# Varying a nanobody against a Haladaptatus DUF7344 protein

The target is a DUF7344 domain-containing protein from the archaeon Haladaptatus. The nanobody's site is made mostly of helices and loops, with hydrophobic side chains lying beside acidic ones.

Target sequence: MAQHQRPSLPLSEACQILSSHYRRQLLCYLQTKDADVANLDELVTHIHKKSKRETTPEQVRILLIHTHIPKLADYGVIEFDRRNKDIRYRDGTKLEDFLELLPAHTHST

Starting nanobody: QLQLVESGGGLVQAGGSMRLSCAASRNIKGYAVGWHRQAPGKQRELVAKIYRRKTVYADSVKGRFTISRDNTKNTVYLQMNSLKVEDTAVYYCAALSPFEIDAYWGQGTQVTVSS

Co-folded model of the target and the binder:
């Protein structure tokens, strides 16, 4: 039987997840929501408003559906329900272990 | 703007217990929340922090202090047991999102442990 010892999340994988403005905004927004759930439409609206790029909401939607949501789902950070287009944040992921190691209050205001 | 208000401090005899509360003005579910303390003449130090279900404690308080949160009340608690004179300090609540660079601090609450 494989151990319950968790391997360290490779730094490169954690950096890949956090390297995208879209993925950071998605994760931040989800964690503020009741039950950690947000619909795709509201995510598109939120992320588009936070974007400094001259992208359209439809371009944001395409990137979320085809790139960012699948990547986060592959890492087990979220679940995507295609029927109702809801996205749910998953607790207890390897990403949370990596983030827990970061100093909570080493940055200035 | 996120506001944090500490309460629950005061005077307590060594060996006693005390619970501090940090009430937030809005939902802090996605924030890492920590208690720091600063004794006279010393630098501020981390005492305990909580992010979602994970907690971290300073070695000096392990087994005596417990941090917990109630997201329905936007409140984080620090239960302090077996208090020692050296726990005397001003205790500050702070919140940081791991995806942001800003930290928010409360104004502090005094804890005085007498022998």
């Amino acid at each position: 039987m494989a151990q319950h010892q968790r391997p360290s999340l490779p730094l490169s994988e954690a950096c890949q997840i956090l390297s995208s403005h879209y993925r950071r905004q998605l994760l931040c927004y989800l964690q503020t929501k009741d039950a950690d759930v947000a619909n795709l439409d509201e995510l598109v609206t939120h992320i588009h408003k936070k974007s400094k790029r001259e992208t359209t909401p439809e371009q944001v939607r395409i990137l979320l559906i085809h790139t960012h949501i699948p990547k986060l789902a592959d890492y087990g950070v979220i679940e995507f329900d295609r029927r109702n287009k809801d996205i749910r944040y998953r607790d207890g992921t390897k990403l949370e272990d990596f983030l827990e190691l970061l100093p909570a209050h080493t940055h200035s205001t | 703007q996120l506001q944090l208000v500490e309460s629950g401090g005061g005077l307590v005899q060594a060996g006693g217990s005390m619970r501090l509360s940090c009430a937030a003005s809005r939902n802090i579910k996605g924030y890492a929340v920590g208690w720091h303390r600063q004794a006279p003449g010393k630098q501020r130090e981390l005492v305990a922090k909580i992010y979602r279900r994970k907690t971290v404690y300073a070695d000096s308080v392990k087994g005596r202090f417990t941090i917990s949160r109630d997201n329905t009340k936007n409140t984080v608690y620090l239960q302090m047991n077996s208090l020692k004179v050296e726990d005397t300090a001003v205790y500050y609540c702070a919140a940081l999102s791991p995806f942001e660079i800003d930290a928010y601090w409360g104004q502090g609450t005094q804890v005085t442990v007498s022998s």

Nothing here has been assayed: all structures and effects on binding are a model's predictions. Each mutant is built on, and compared with, the best design so far, called the template.

## K54H/F99N

What does K54H/F99N do to CDR2 and CDR3? Predicted binding is reduced. In the template, Lys54 forms a salt bridge with target Asp97, and Phe99 rests against target Leu18, Leu27, Cys28, Gln31 and Leu99. The mutant gives up both a charge and a hydrophobic ring, and the model cannot place it reliably.

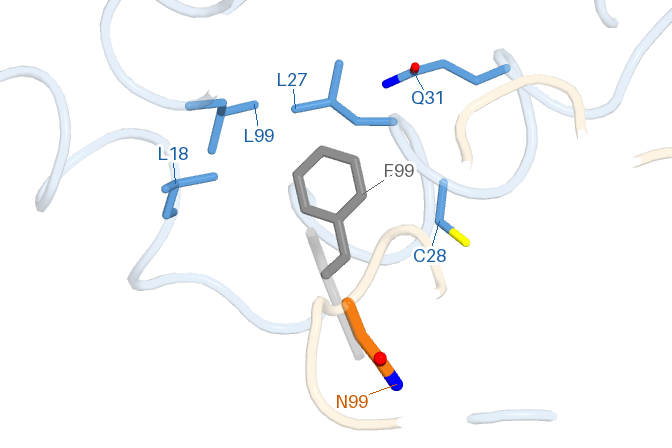
F99N laid onto the template's pose, with the old side chain gray, the new one orange, and target Leu18, Leu27, Cys28, Gln31 and Leu99 blue. Each close-up shows one of several predicted models, with close polar atoms joined by dashes; the text goes by what most predictions agree on, which may be fewer bonds.

## R53Y/A94T

How does R53Y/A94T fare? It underperforms in silico. Tyrosine cannot reproduce the salt bridge from CDR2's Arg53 to target Asp91, while CDR3's Ala94 has no stable target contact to lose. The mutant's pose is uncertain, and either mutation could be responsible.

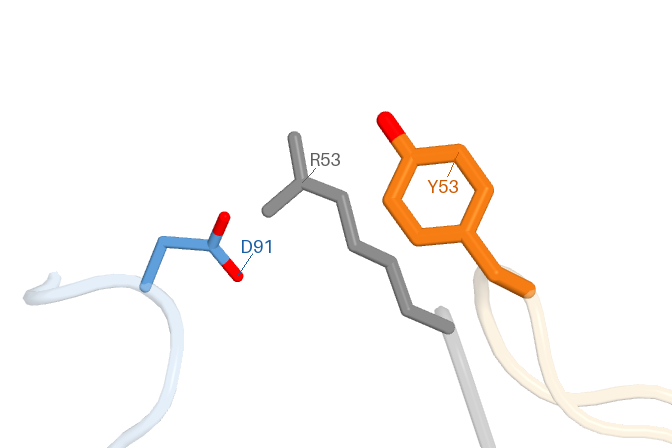
R53Y beside target Asp91.

## K54R

Does K54R, one positive residue for another, matter? Computed binding goes up, and this mutant becomes the template. Lys54 pairs with target Asp97 and touches target Glu100, but sits near the like charge of target Arg6. Arg54 forms salt bridges with target Glu96, Asp97 and Glu100, so its broad guanidinium group probably suits this acidic cluster better.

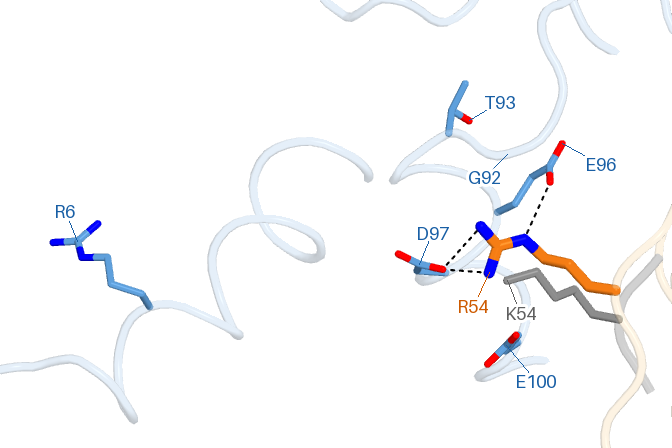
K54R among target Arg6, Glu96, Asp97 and Glu100.

## F99E

What happens when F99E puts an acid in CDR3? Predicted binding falls sharply, and no dependable pose emerges. The template's Phe99 lies against target Leu18, Arg24, Leu27, Cys28 and Gln31. Even with that arginine nearby, burying a carboxylate in a largely hydrophobic patch is probably costly.

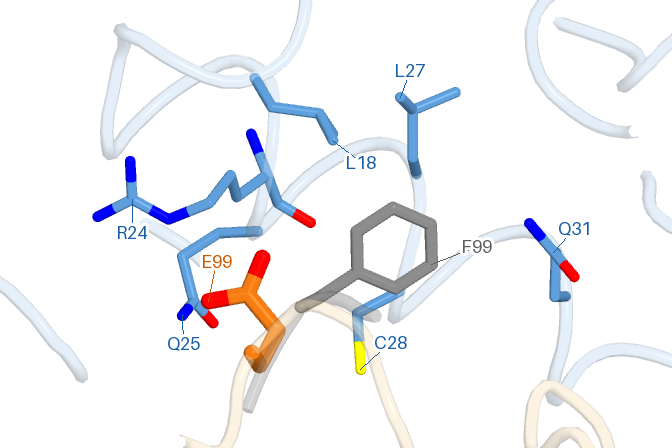
F99E laid onto the template's pose, near target Leu18, Arg24, Leu27, Cys28 and Gln31.

## K29Y/Y57V

Where does K29Y/Y57V land? It is far inferior by the score. Lys29 in CDR1 hydrogen-bonds to the backbone of target Lys33 and pairs with target Asp36, whereas CDR2's Tyr57 makes no steady contact. The lost charge is a plausible cause, but the mutant cannot be placed with confidence and Y57V may also contribute.

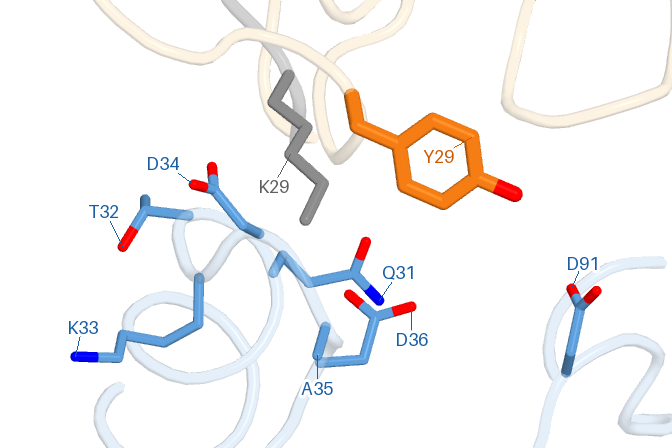
K29Y beside target Lys33 and Asp36.

## G30Y/R54H

What comes of G30Y/R54H? Computed binding drops steeply, leaving the pose unresolved. Histidine is shorter than Arg54 and mostly neutral, an unlikely substitute against target Glu96, Asp97 and Glu100. CDR1's Gly30 only grazes target Gln31, and a tyrosine there might crowd the interface or reshape the loop.

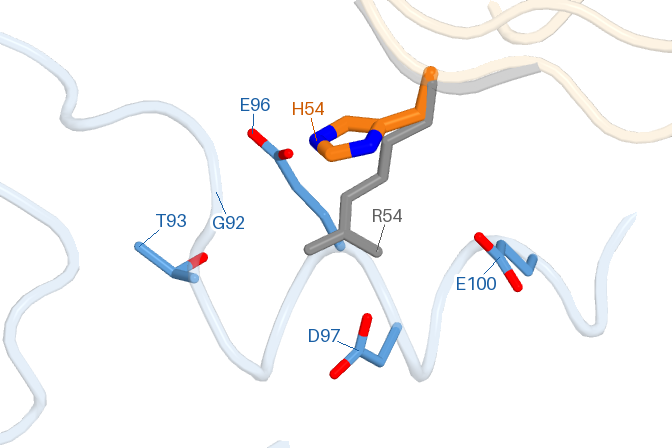
R54H laid onto the template's pose, facing target Glu96, Asp97 and Glu100.

## R53Y/Y57G

How does CDR2 respond to R53Y/Y57G? The mutant underperforms heavily in silico and finds no convincing pose. Arg53's bridge to target Asp91 is again removed. Although the nanobody's Tyr57 has no lasting target contact, glycine in its place could loosen CDR2.

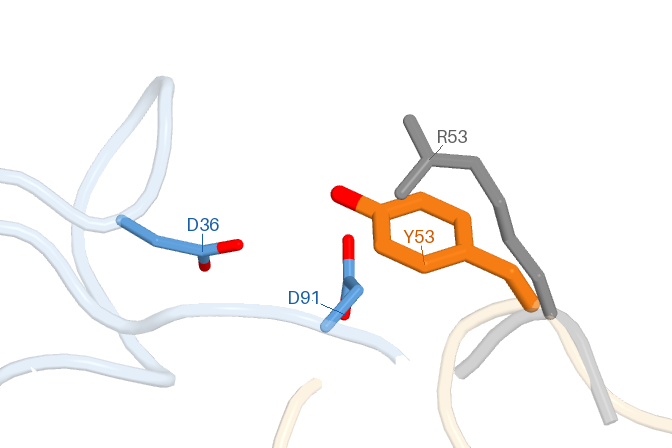
R53Y laid onto the template's pose, near target Asp36 and Asp91.

## K29S/R53K

What is the effect of K29S/R53K? Predicted binding is greatly reduced, with no trustworthy placement. Serine lacks the reach and charge that Lys29 brings to target Lys33 and Asp36. Lysine keeps Arg53's charge but may meet target Asp91 differently; this pair cannot separate the two effects.

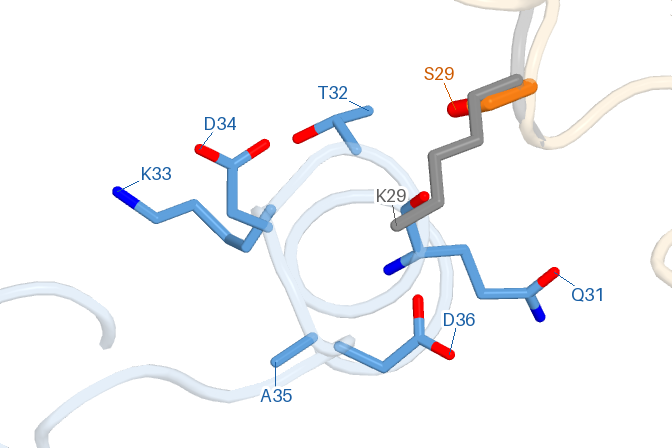
K29S laid onto the template's pose, beside target Lys33 and Asp36.

## Y51L/V56Q

How does Y51L/V56Q compare? By the score it is much inferior. In CDR2, Tyr51 hydrogen-bonds to target Gln31 and leans on target Glu96 and Leu99, while Val56 touches target Glu100. Leucine cannot make that hydrogen bond, and glutamine replaces a compact nonpolar group. Without a reliable pose, both remain suspects.

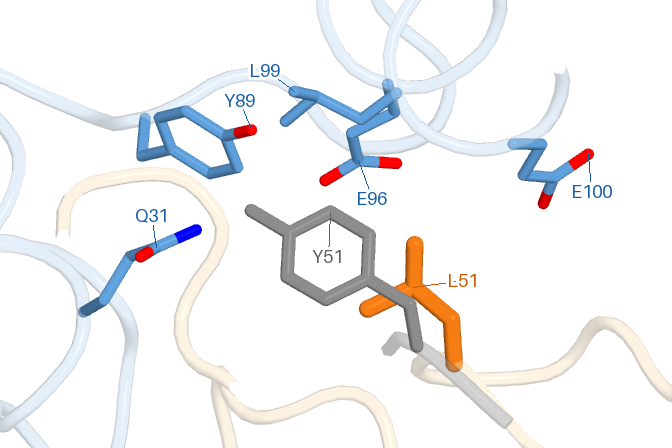
Y51L among target Gln31, Glu96 and Leu99.

## K29N/Y51L

And K29N/Y51L? Computed binding goes down a long way, and the model settles on no clear arrangement. Asparagine cannot replace Lys29's salt bridge to target Asp36, and leucine lacks the hydroxyl Tyr51 offers target Gln31. Losing these polar links together may explain the drop.

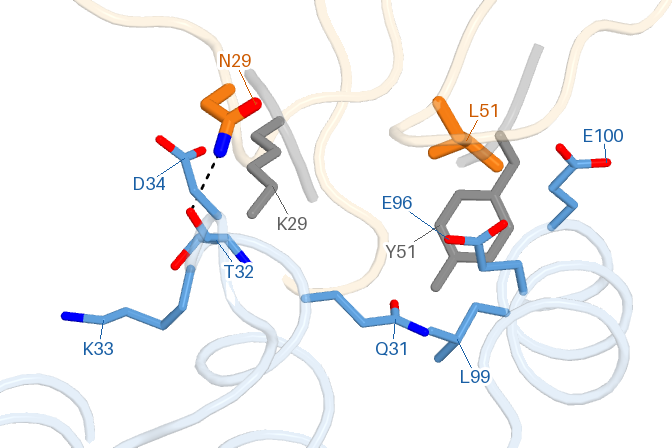
K29N/Y51L with target Gln31, Lys33, Glu96 and Leu99.

## F99W

What does a larger ring do in F99W? Predicted binding is reduced, and the pose becomes doubtful. Tryptophan is still aromatic, but may be too bulky for Phe99's place against target Leu18, Leu27 and Cys28. Together with F99E, this suggests that both shape and hydrophobicity count here.

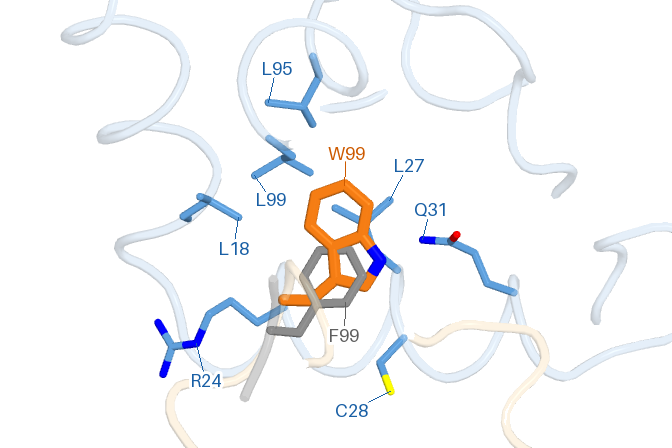
F99W near target Leu18, Arg24, Leu27, Cys28 and Gln31.

## E100F/I101L

What follows from E100F/I101L in CDR3? The mutant strongly outperforms in silico and becomes the template. Neither old residue holds a steady contact, but Phe100 now lies against target Arg24, Gln25 and Cys28, and Leu101 brushes target Leu102. The nanobody's Arg52 also trades its hydrogen bond to target Gln31 for packing. Covering more of the helix plausibly helps, though neither mutation is tested alone.

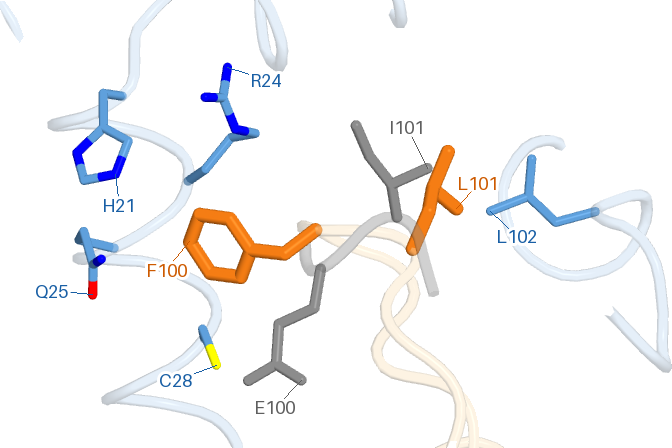
E100F/I101L with target Arg24, Gln25, Cys28 and Leu102.

## Y51W/L96M

How does Y51W/L96M rank? It is inferior by the score. Trp51 packs against target Glu96 and Leu99 but lacks tyrosine's hydrogen bond to target Gln31. In CDR3, Met96 loses leucine's faint contact with target Pro103 and Thr106. A new hydrogen bond from the nanobody's Lys29 to the backbone of target Gln31 apparently does not compensate.

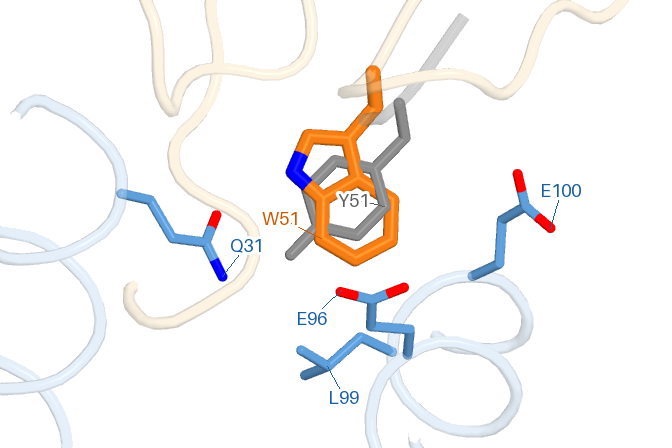
Y51W among target Gln31, Glu96, Leu99 and Glu100.

## K29Y/P98Y

What do the tyrosines of K29Y/P98Y bring? Computed binding plunges, and the mutant has no well-defined pose. The charge that Lys29 presents to target Asp36 is gone. CDR3's Pro98 sits against target Leu99, and replacing its small, rigid ring may also distort the loop.

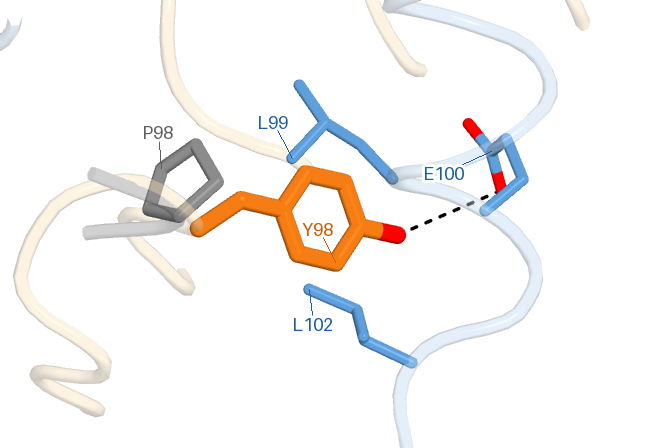
P98Y near target Leu99, Glu100 and Leu102.

## A32I/G34Y

What happens when A32I/G34Y enlarges two CDR1 residues? Predicted binding is greatly improved, and both mutations join the template. Ala32 and Gly34 have no stable target contacts. Ile32 reaches target Leu102, while Tyr34 hydrogen-bonds to that residue's backbone and lies along target Leu102, Pro103 and Ala104. The nanobody's framework Trp105 also gains contact with target Ala104. Together, the larger side chains seem to fill space beside this target loop.

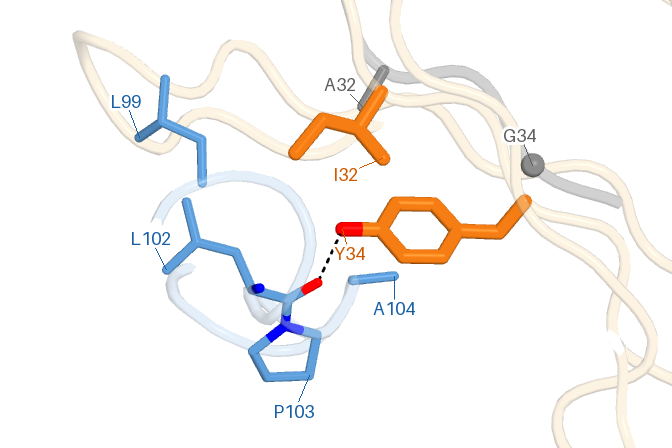
A32I/G34Y with target Leu99, Leu102, Pro103 and Ala104.

## R52E/L101N

What does R52E/L101N change? It underperforms by a wide margin in silico, with no credible pose. CDR2's Arg52 bridges to target Asp36, Asp91 and Glu96 and rests on target Gln31 and Tyr89, so glutamate there would probably be repelled. Leu101 only skims target Leu102, Thr106 and His107, but its replacement may add to the loss.

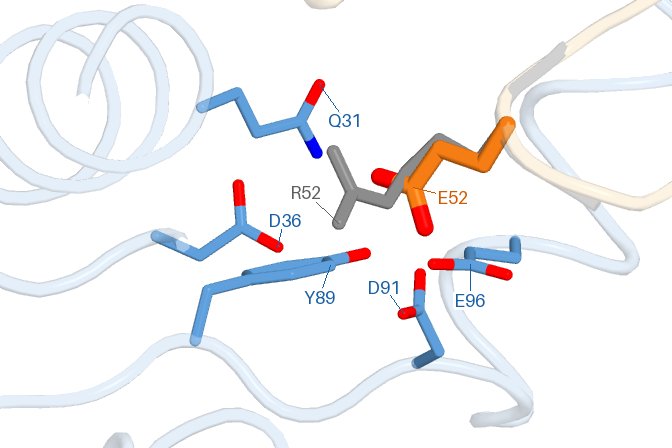
R52E laid onto the template's pose, among target Gln31, Asp36, Tyr89, Asp91 and Glu96.

## A32I/G34Y/K54R/E100F/I101L

The best design overall carries A32I/G34Y/K54R/E100F/I101L. It is far superior to the start by the score, and its interface is predicted with confidence.

Final nanobody: QLQLVESGGGLVQAGGSMRLSCAASRNIKGYIVYWHRQAPGKQRELVAKIYRRRTVYADSVKGRFTISRDNTKNTVYLQMNSLKVEDTAVYYCAALSPFFLDAYWGQGTQVTVSS

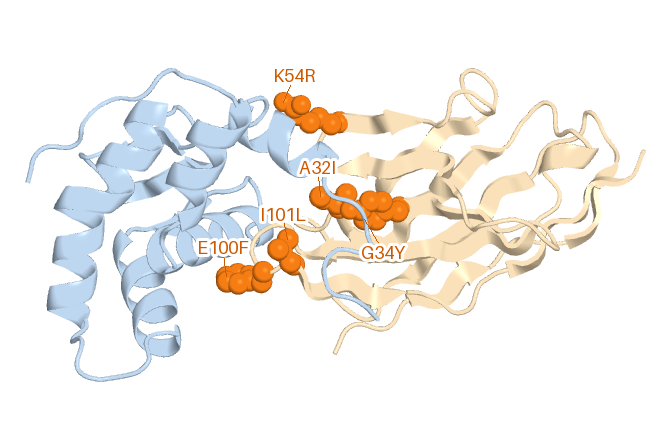
The final complex, with the target pale blue, the nanobody pale orange and side chains that differ from the start as orange spheres.

## What this target wants

The predictions favor positive side chains facing the target's acids: Lys29 at target Asp36, Arg52 amid target Asp36, Asp91 and Glu96, and Arg53 at target Asp91. At nanobody position 54, facing target Glu96, Asp97 and Glu100, arginine is preferred to lysine.

They also favor fitted rings and hydrophobic groups. The nanobody's Phe99 and Phe100 cover the helix around target Cys28, Pro98 meets target Leu99, and Tyr51 adds a hydrogen bond to target Gln31. Its Ile32 and Tyr34 together engage the target loop from Leu102 to Ala104.

The clearest things to avoid are glutamate and tryptophan at nanobody position 99, each tested alone. Mutants that remove the positive charge at nanobody positions 29, 52, 53 or 54, or replace its Tyr51, also lower predicted binding, though that evidence comes entirely from paired mutations.